# A helical minibinder against an FCP1 homology domain

A tryptophan, followed by an arginine and a phenylalanine in a short helical stretch, was the most distinctive residue of this site, which was otherwise largely made of loops. The target was an FCP1 homology domain-containing protein from Paenibacillaceae, and the binder had 64 residues in two helices. All structures and effects on binding described here came from computation, not experiment.

Target: MDTGFTVFLDFDGVLVTKYSTESLGNSEPRFDPECVENFKHIIERLKAKYGEITIIVASNWRFNLNEGTITELLLEQYELDNYLTAANITFLDRLHSKIEGIMSVINEKRLTPSQSVILDDEYLGEELAAYQIRTRSEDGIRDLESLELIILNR

Starting binder: MRPRLTPEAERQARQMAAQGLALLRELAAQGRSPETLRRVAGYIFEHINRFLRKQRRWQRALFR

Initially, the binder's first helix lay against target F63 and N64, while its second ran from target H96 and S97, past N60, to the loop bearing V16, T17 and K18. Each design was built on the best so far, called the reference, and compared with it.

## The central helix and neighbouring loops

With the replacements I44Y and A61D, interaction with the target was predicted to be disfavoured. Binder I44 had only grazed target F63 and N64, and A61 had made no steady contact. The variant could not be placed reliably, so whether the bulky ring or the new charge was responsible remained open.

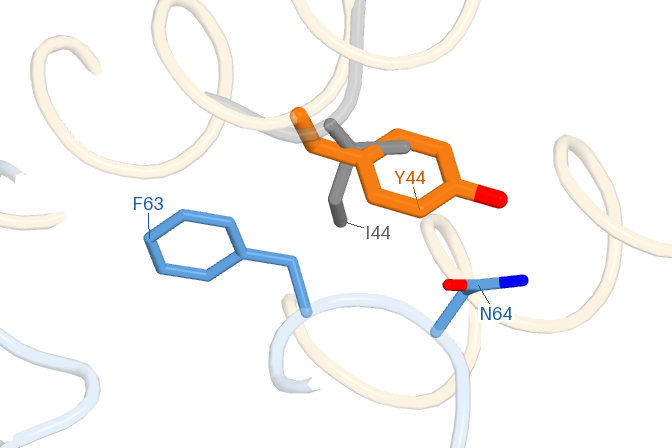
Binder I44Y near target F63 and N64, with the old side chain gray, the new one orange and target residues blue. The close-ups each come from a single predicted structure, whose polar contacts are dashed; only those that persist from model to model count as bonds in the text.

Q15R with I44L raised the predicted affinity greatly, and this design became the reference. Leucine packed against target F63, perhaps because branching farther from the backbone suited that ring. R15 brushed target N26 and E28, where glutamine had made no lasting contact. Binder Q19 and H47 also gained hydrogen bonds, to target N64 and the N60 backbone respectively. Neither replacement could be credited alone.

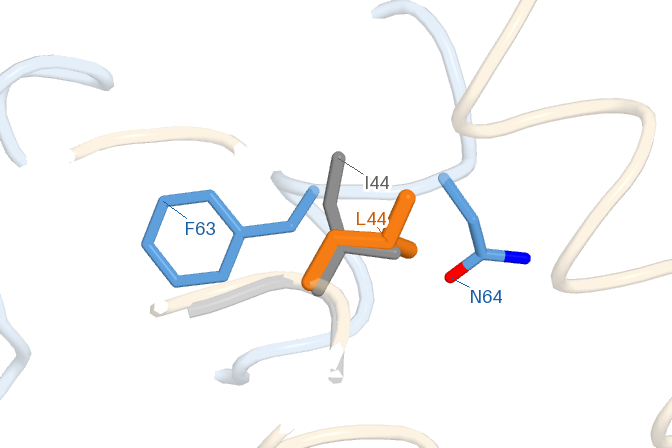
Binder I44L beside target F63 and N64.

Carrying E8A, the binder was expected to bind about as before, and the reference stood. Glutamate had merely skimmed target L24, and alanine skimmed L24 and G25, suggesting that little depended on this side chain here.

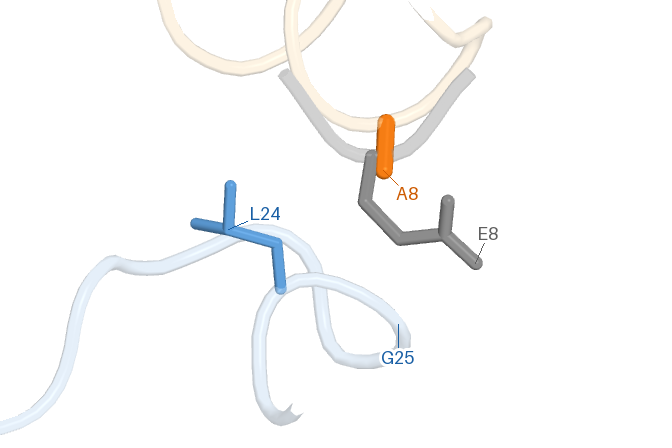
Binder E8A near target L24 and G25.

Under Q12R, the modelled interaction was essentially unaffected. Glutamine had lacked a steady partner, and arginine only grazed target E28. A salt bridge appeared between binder R39 and target E100, but the design was not kept.

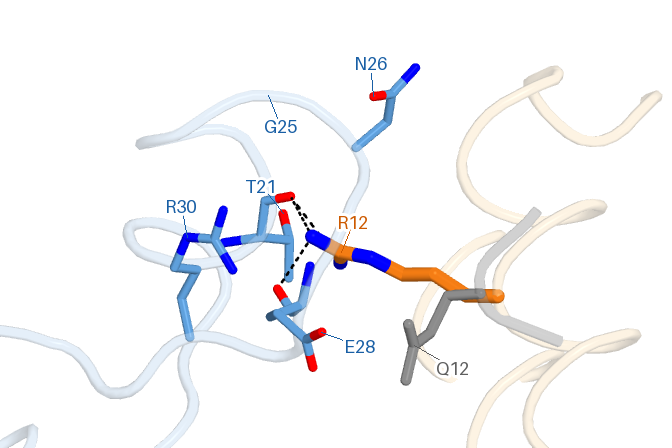
Binder Q12R near target N26, E28 and R30.

G20S with W58E lowered the predicted affinity sharply and left no dependable model of the complex. Binder W58 had covered target V16, T17, K18 and T21, a broad surface that a small, charged glutamate would struggle to match. G20 had lain close to target F63 and N64, however, so serine might also have crowded the interface.

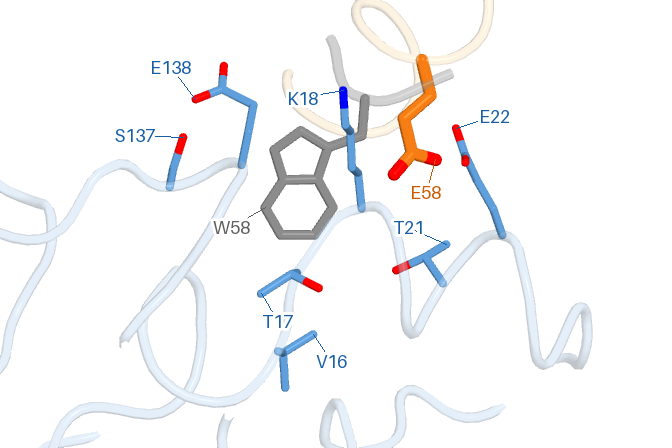
Binder W58E by target V16, T17, K18 and T21.

Given Q19N and L23K, the binder was expected to bind less readily. Q19 had packed and hydrogen-bonded with target N64, which the shorter asparagine hardly reached. L23 had rested on target N64 and L65; lysine instead hydrogen-bonded to N66, bringing its positive charge near target R94. Binder H47 also lost its hydrogen bonds. Shortened reach and charge repulsion were both plausible causes.

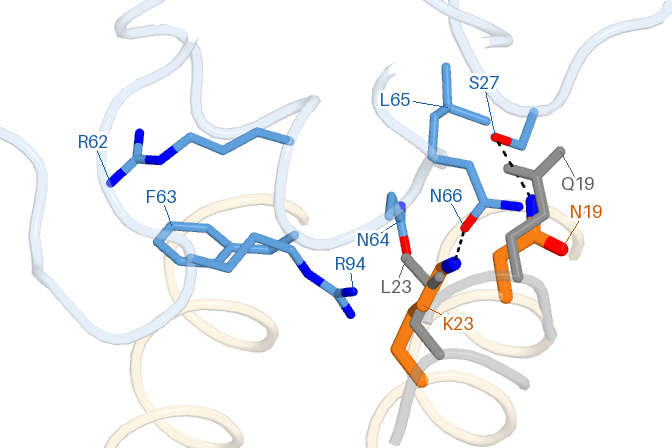
Binder L23K and Q19N around target N64, L65, N66 and R94.

Under H47E alone, the predicted interaction was strongly disfavoured, with no trustworthy placement of the binder. Histidine had packed on target N60 and W61 while hydrogen-bonding to N64 and the N60 backbone. Glutamate lacks both the ring and the hydrogen-bond donors, and probably brought an unwelcome charge into the middle of the interface.

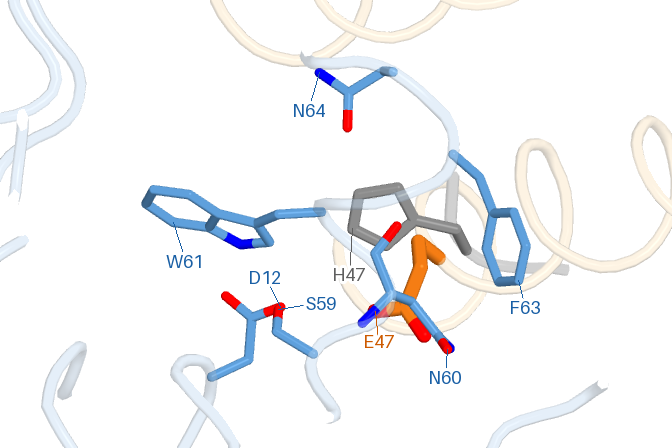
Binder H47E, overlaid on the reference pose, among target N60, W61 and N64.

## The charged rim and the flanks of the core

Q30E raised the computed affinity and became the reference. The binder's glutamine had had no regular partner, whereas glutamate formed a salt bridge with target R94, the likeliest source of the gain. Elsewhere, binder R32 settled on target L95, R39 paired with target E100, and R15 hydrogen-bonded to the target's S27 backbone, although H47 and K54 gave up some contacts.

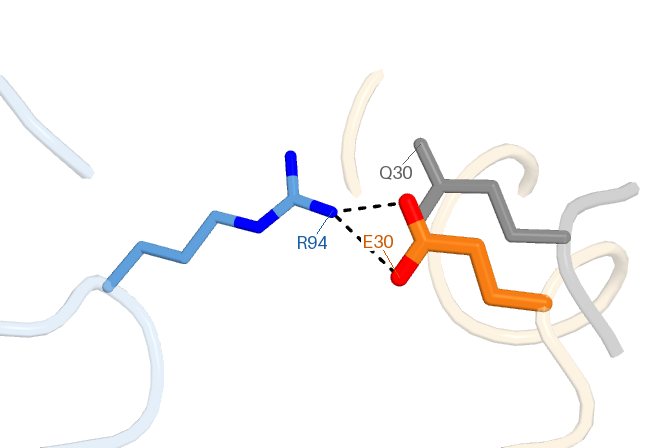
Binder Q30E beside target R94.

With R15Q and L44I, the binder was expected to bind far less readily, and its position became uncertain. These reversions removed the arginine that had bonded to the target's S27 backbone and the leucine that had packed on target F63. They supported the value of the earlier pair without separating its members.

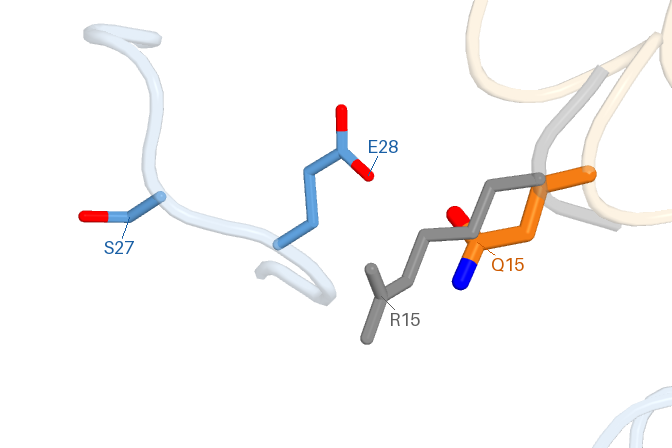
Binder R15Q near target S27 and E28.

Under G20N and R39Q, the modelled interaction was heavily disfavoured, and no convincing complex emerged. Glutamine could not reproduce the salt bridge from R39 to target E100, while asparagine added bulk close to target F63 and N64. Both designs that replaced G20 fared poorly, consistent with tight space there, but each carried a second replacement.

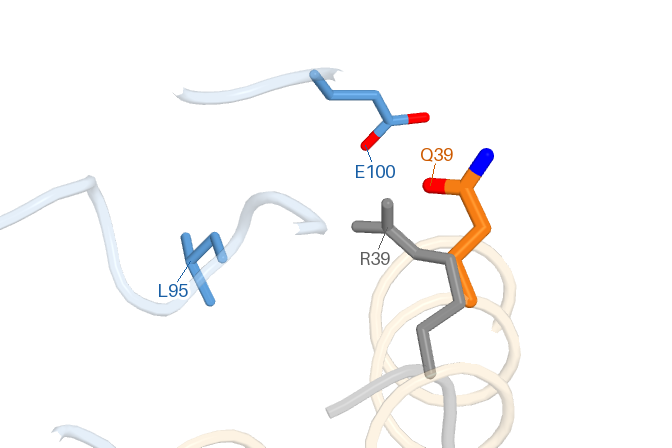
Binder R39Q near target L95 and E100.

Q19A with E26N lowered the predicted affinity steeply. Alanine still packed on target N64 but could not hydrogen-bond to it as glutamine had. N26 lost the faint contact between binder E26 and target R94, along with a negative charge near that arginine. Binder L27 also came away from target L95. The missing hydrogen bond echoed Q19N, though neither design isolated it.

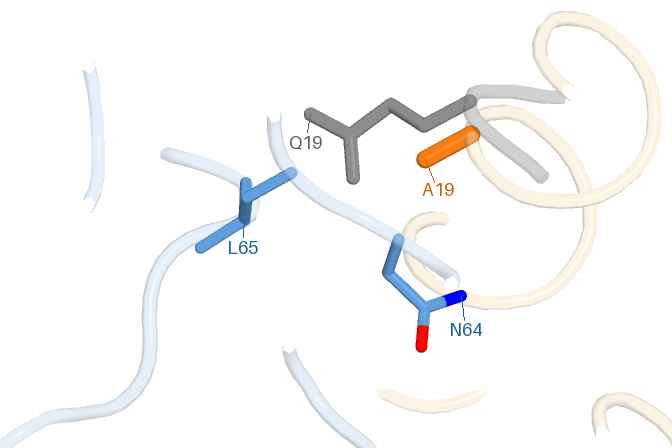
Binder Q19A beside target N64 and L65.

Bearing Q55R, the binder was expected to bind more readily, making this the next reference. Glutamine had only brushed target E22; the longer, positive arginine formed a salt bridge with target E28, which plausibly drew this edge closer. Binder E8 now paired with target R30, Q12 packed on target E28, and M16 reached target W61. The R15 hydrogen bond and the R39 salt bridge were lost.

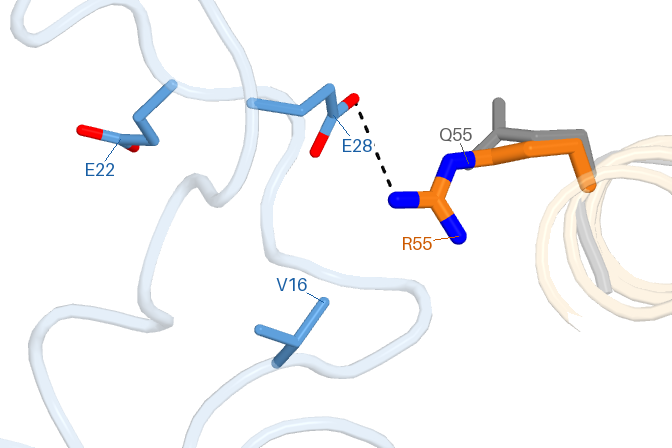
Binder Q55R near target E22 and E28.

## Around target L95, L65 and E28

Under R32Y, in the loop joining the binder's helices, the predicted interaction was about the same, and the reference stayed. Tyrosine packed on target L95 as arginine had, suggesting that nonpolar surface mattered more than charge here. The bridge from binder E8 to target R30 vanished without evident net cost.

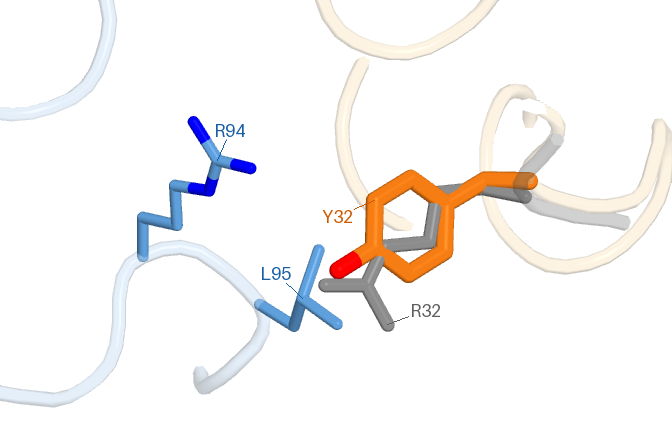
Binder R32Y near target R94 and L95.

L23W lowered the modelled affinity. Leucine had fitted against target N64 and L65, whereas tryptophan lay on target R94 instead. Binder V40 lost its packing on target F63, and R32 its packing on target L95. Like lysine before it, tryptophan apparently could not sit where leucine had.

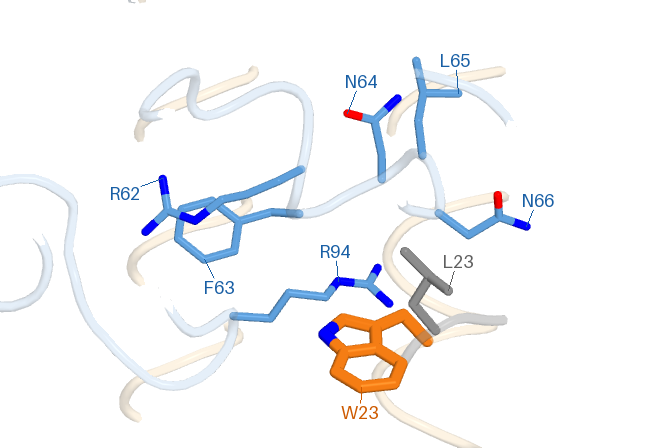
Binder L23W among target N64, L65 and R94.

With E8Y and L23W together, the binder was again expected to bind less readily than the reference. Y8 exchanged the salt bridge to target R30 for packing on target S23 and E28. W23 touched target F63 and R94 but still missed N64 and L65, and binder V40 left target F63 and L95. Since L23W had been unfavourable alone, it could have accounted for the decline.

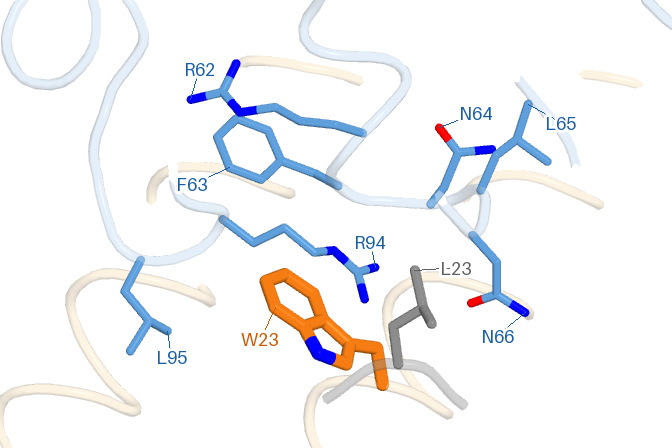
Binder L23W, in the design also carrying E8Y, near target F63, L65 and R94.

Under Q12T, the computed interaction was effectively unchanged, and the reference was retained. Threonine packed on target E28 just as glutamine had. Together with Q12R, this suggested a tolerant position.

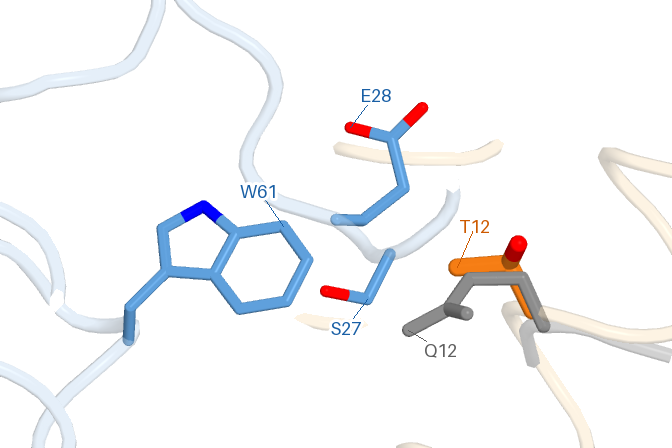
Binder Q12T beside target E28.

T36F lowered the predicted affinity by a wide margin. Both side chains packed on target L95, so that contact alone did not explain it. Farther away, binder M16 lost target W61 and N64, and E8 lost target R30. The large ring may have acted as a wedge, shifting the first helix.

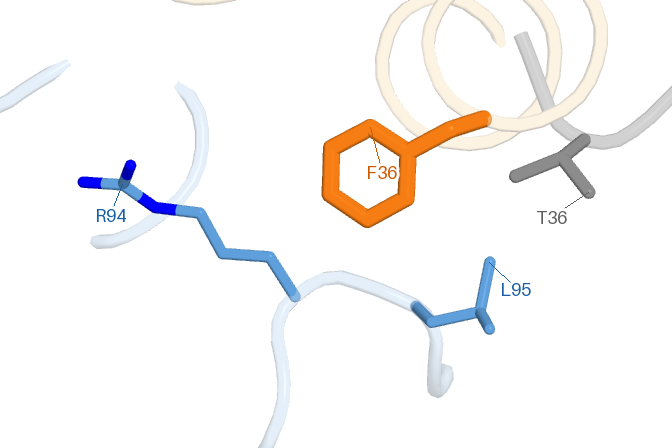
Binder T36F near target R94 and L95.

## The assembled interface

The best design overall was the reference established by Q55R, which also carried Q15R, I44L and Q30E. Its interface was modelled with confidence, and its predicted binding was far better than that of the starting binder.

Final binder: MRPRLTPEAERQARRMAAQGLALLRELAAEGRSPETLRRVAGYLFEHINRFLRKRRRWQRALFR

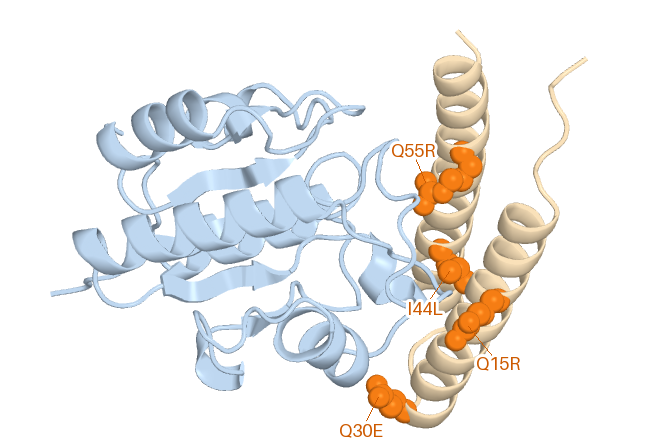
The final complex, with the target pale blue, the binder pale orange and side chains that differ from the start shown as orange spheres.

The predictions favoured a closely fitted core around the target's N60 to L65 stretch. Binder position 47 called for a ring able to donate hydrogen bonds, as histidine did to target N64, and position 23 for a medium-sized aliphatic residue such as leucine. Designs with paired replacements also pointed to leucine at 44 against target F63, glutamine at 19 reaching target N64, glycine at 20, and a broad aromatic at 58 over target V16 to K18. Binder M16, V40, Y43 and F51 completed the packing but were never varied.

At the rim, the predictions favoured complementary charge: arginine at binder position 55 for target E28, and glutamate at 30 near target R94. Arginine at 15 was supported only together with L44, and neither R15 nor E30 featured among the final model's main contacts. Binder R50 and K54 paired with target E122 and D121, though their value went untested. Positions 12 and 32 were forgiving, as was 8 when tried alone. The models argued against an acid at 47, large aromatics at 23 or 36 and, less certainly, lysine at 23, shorter side chains at 19, or added bulk at 20.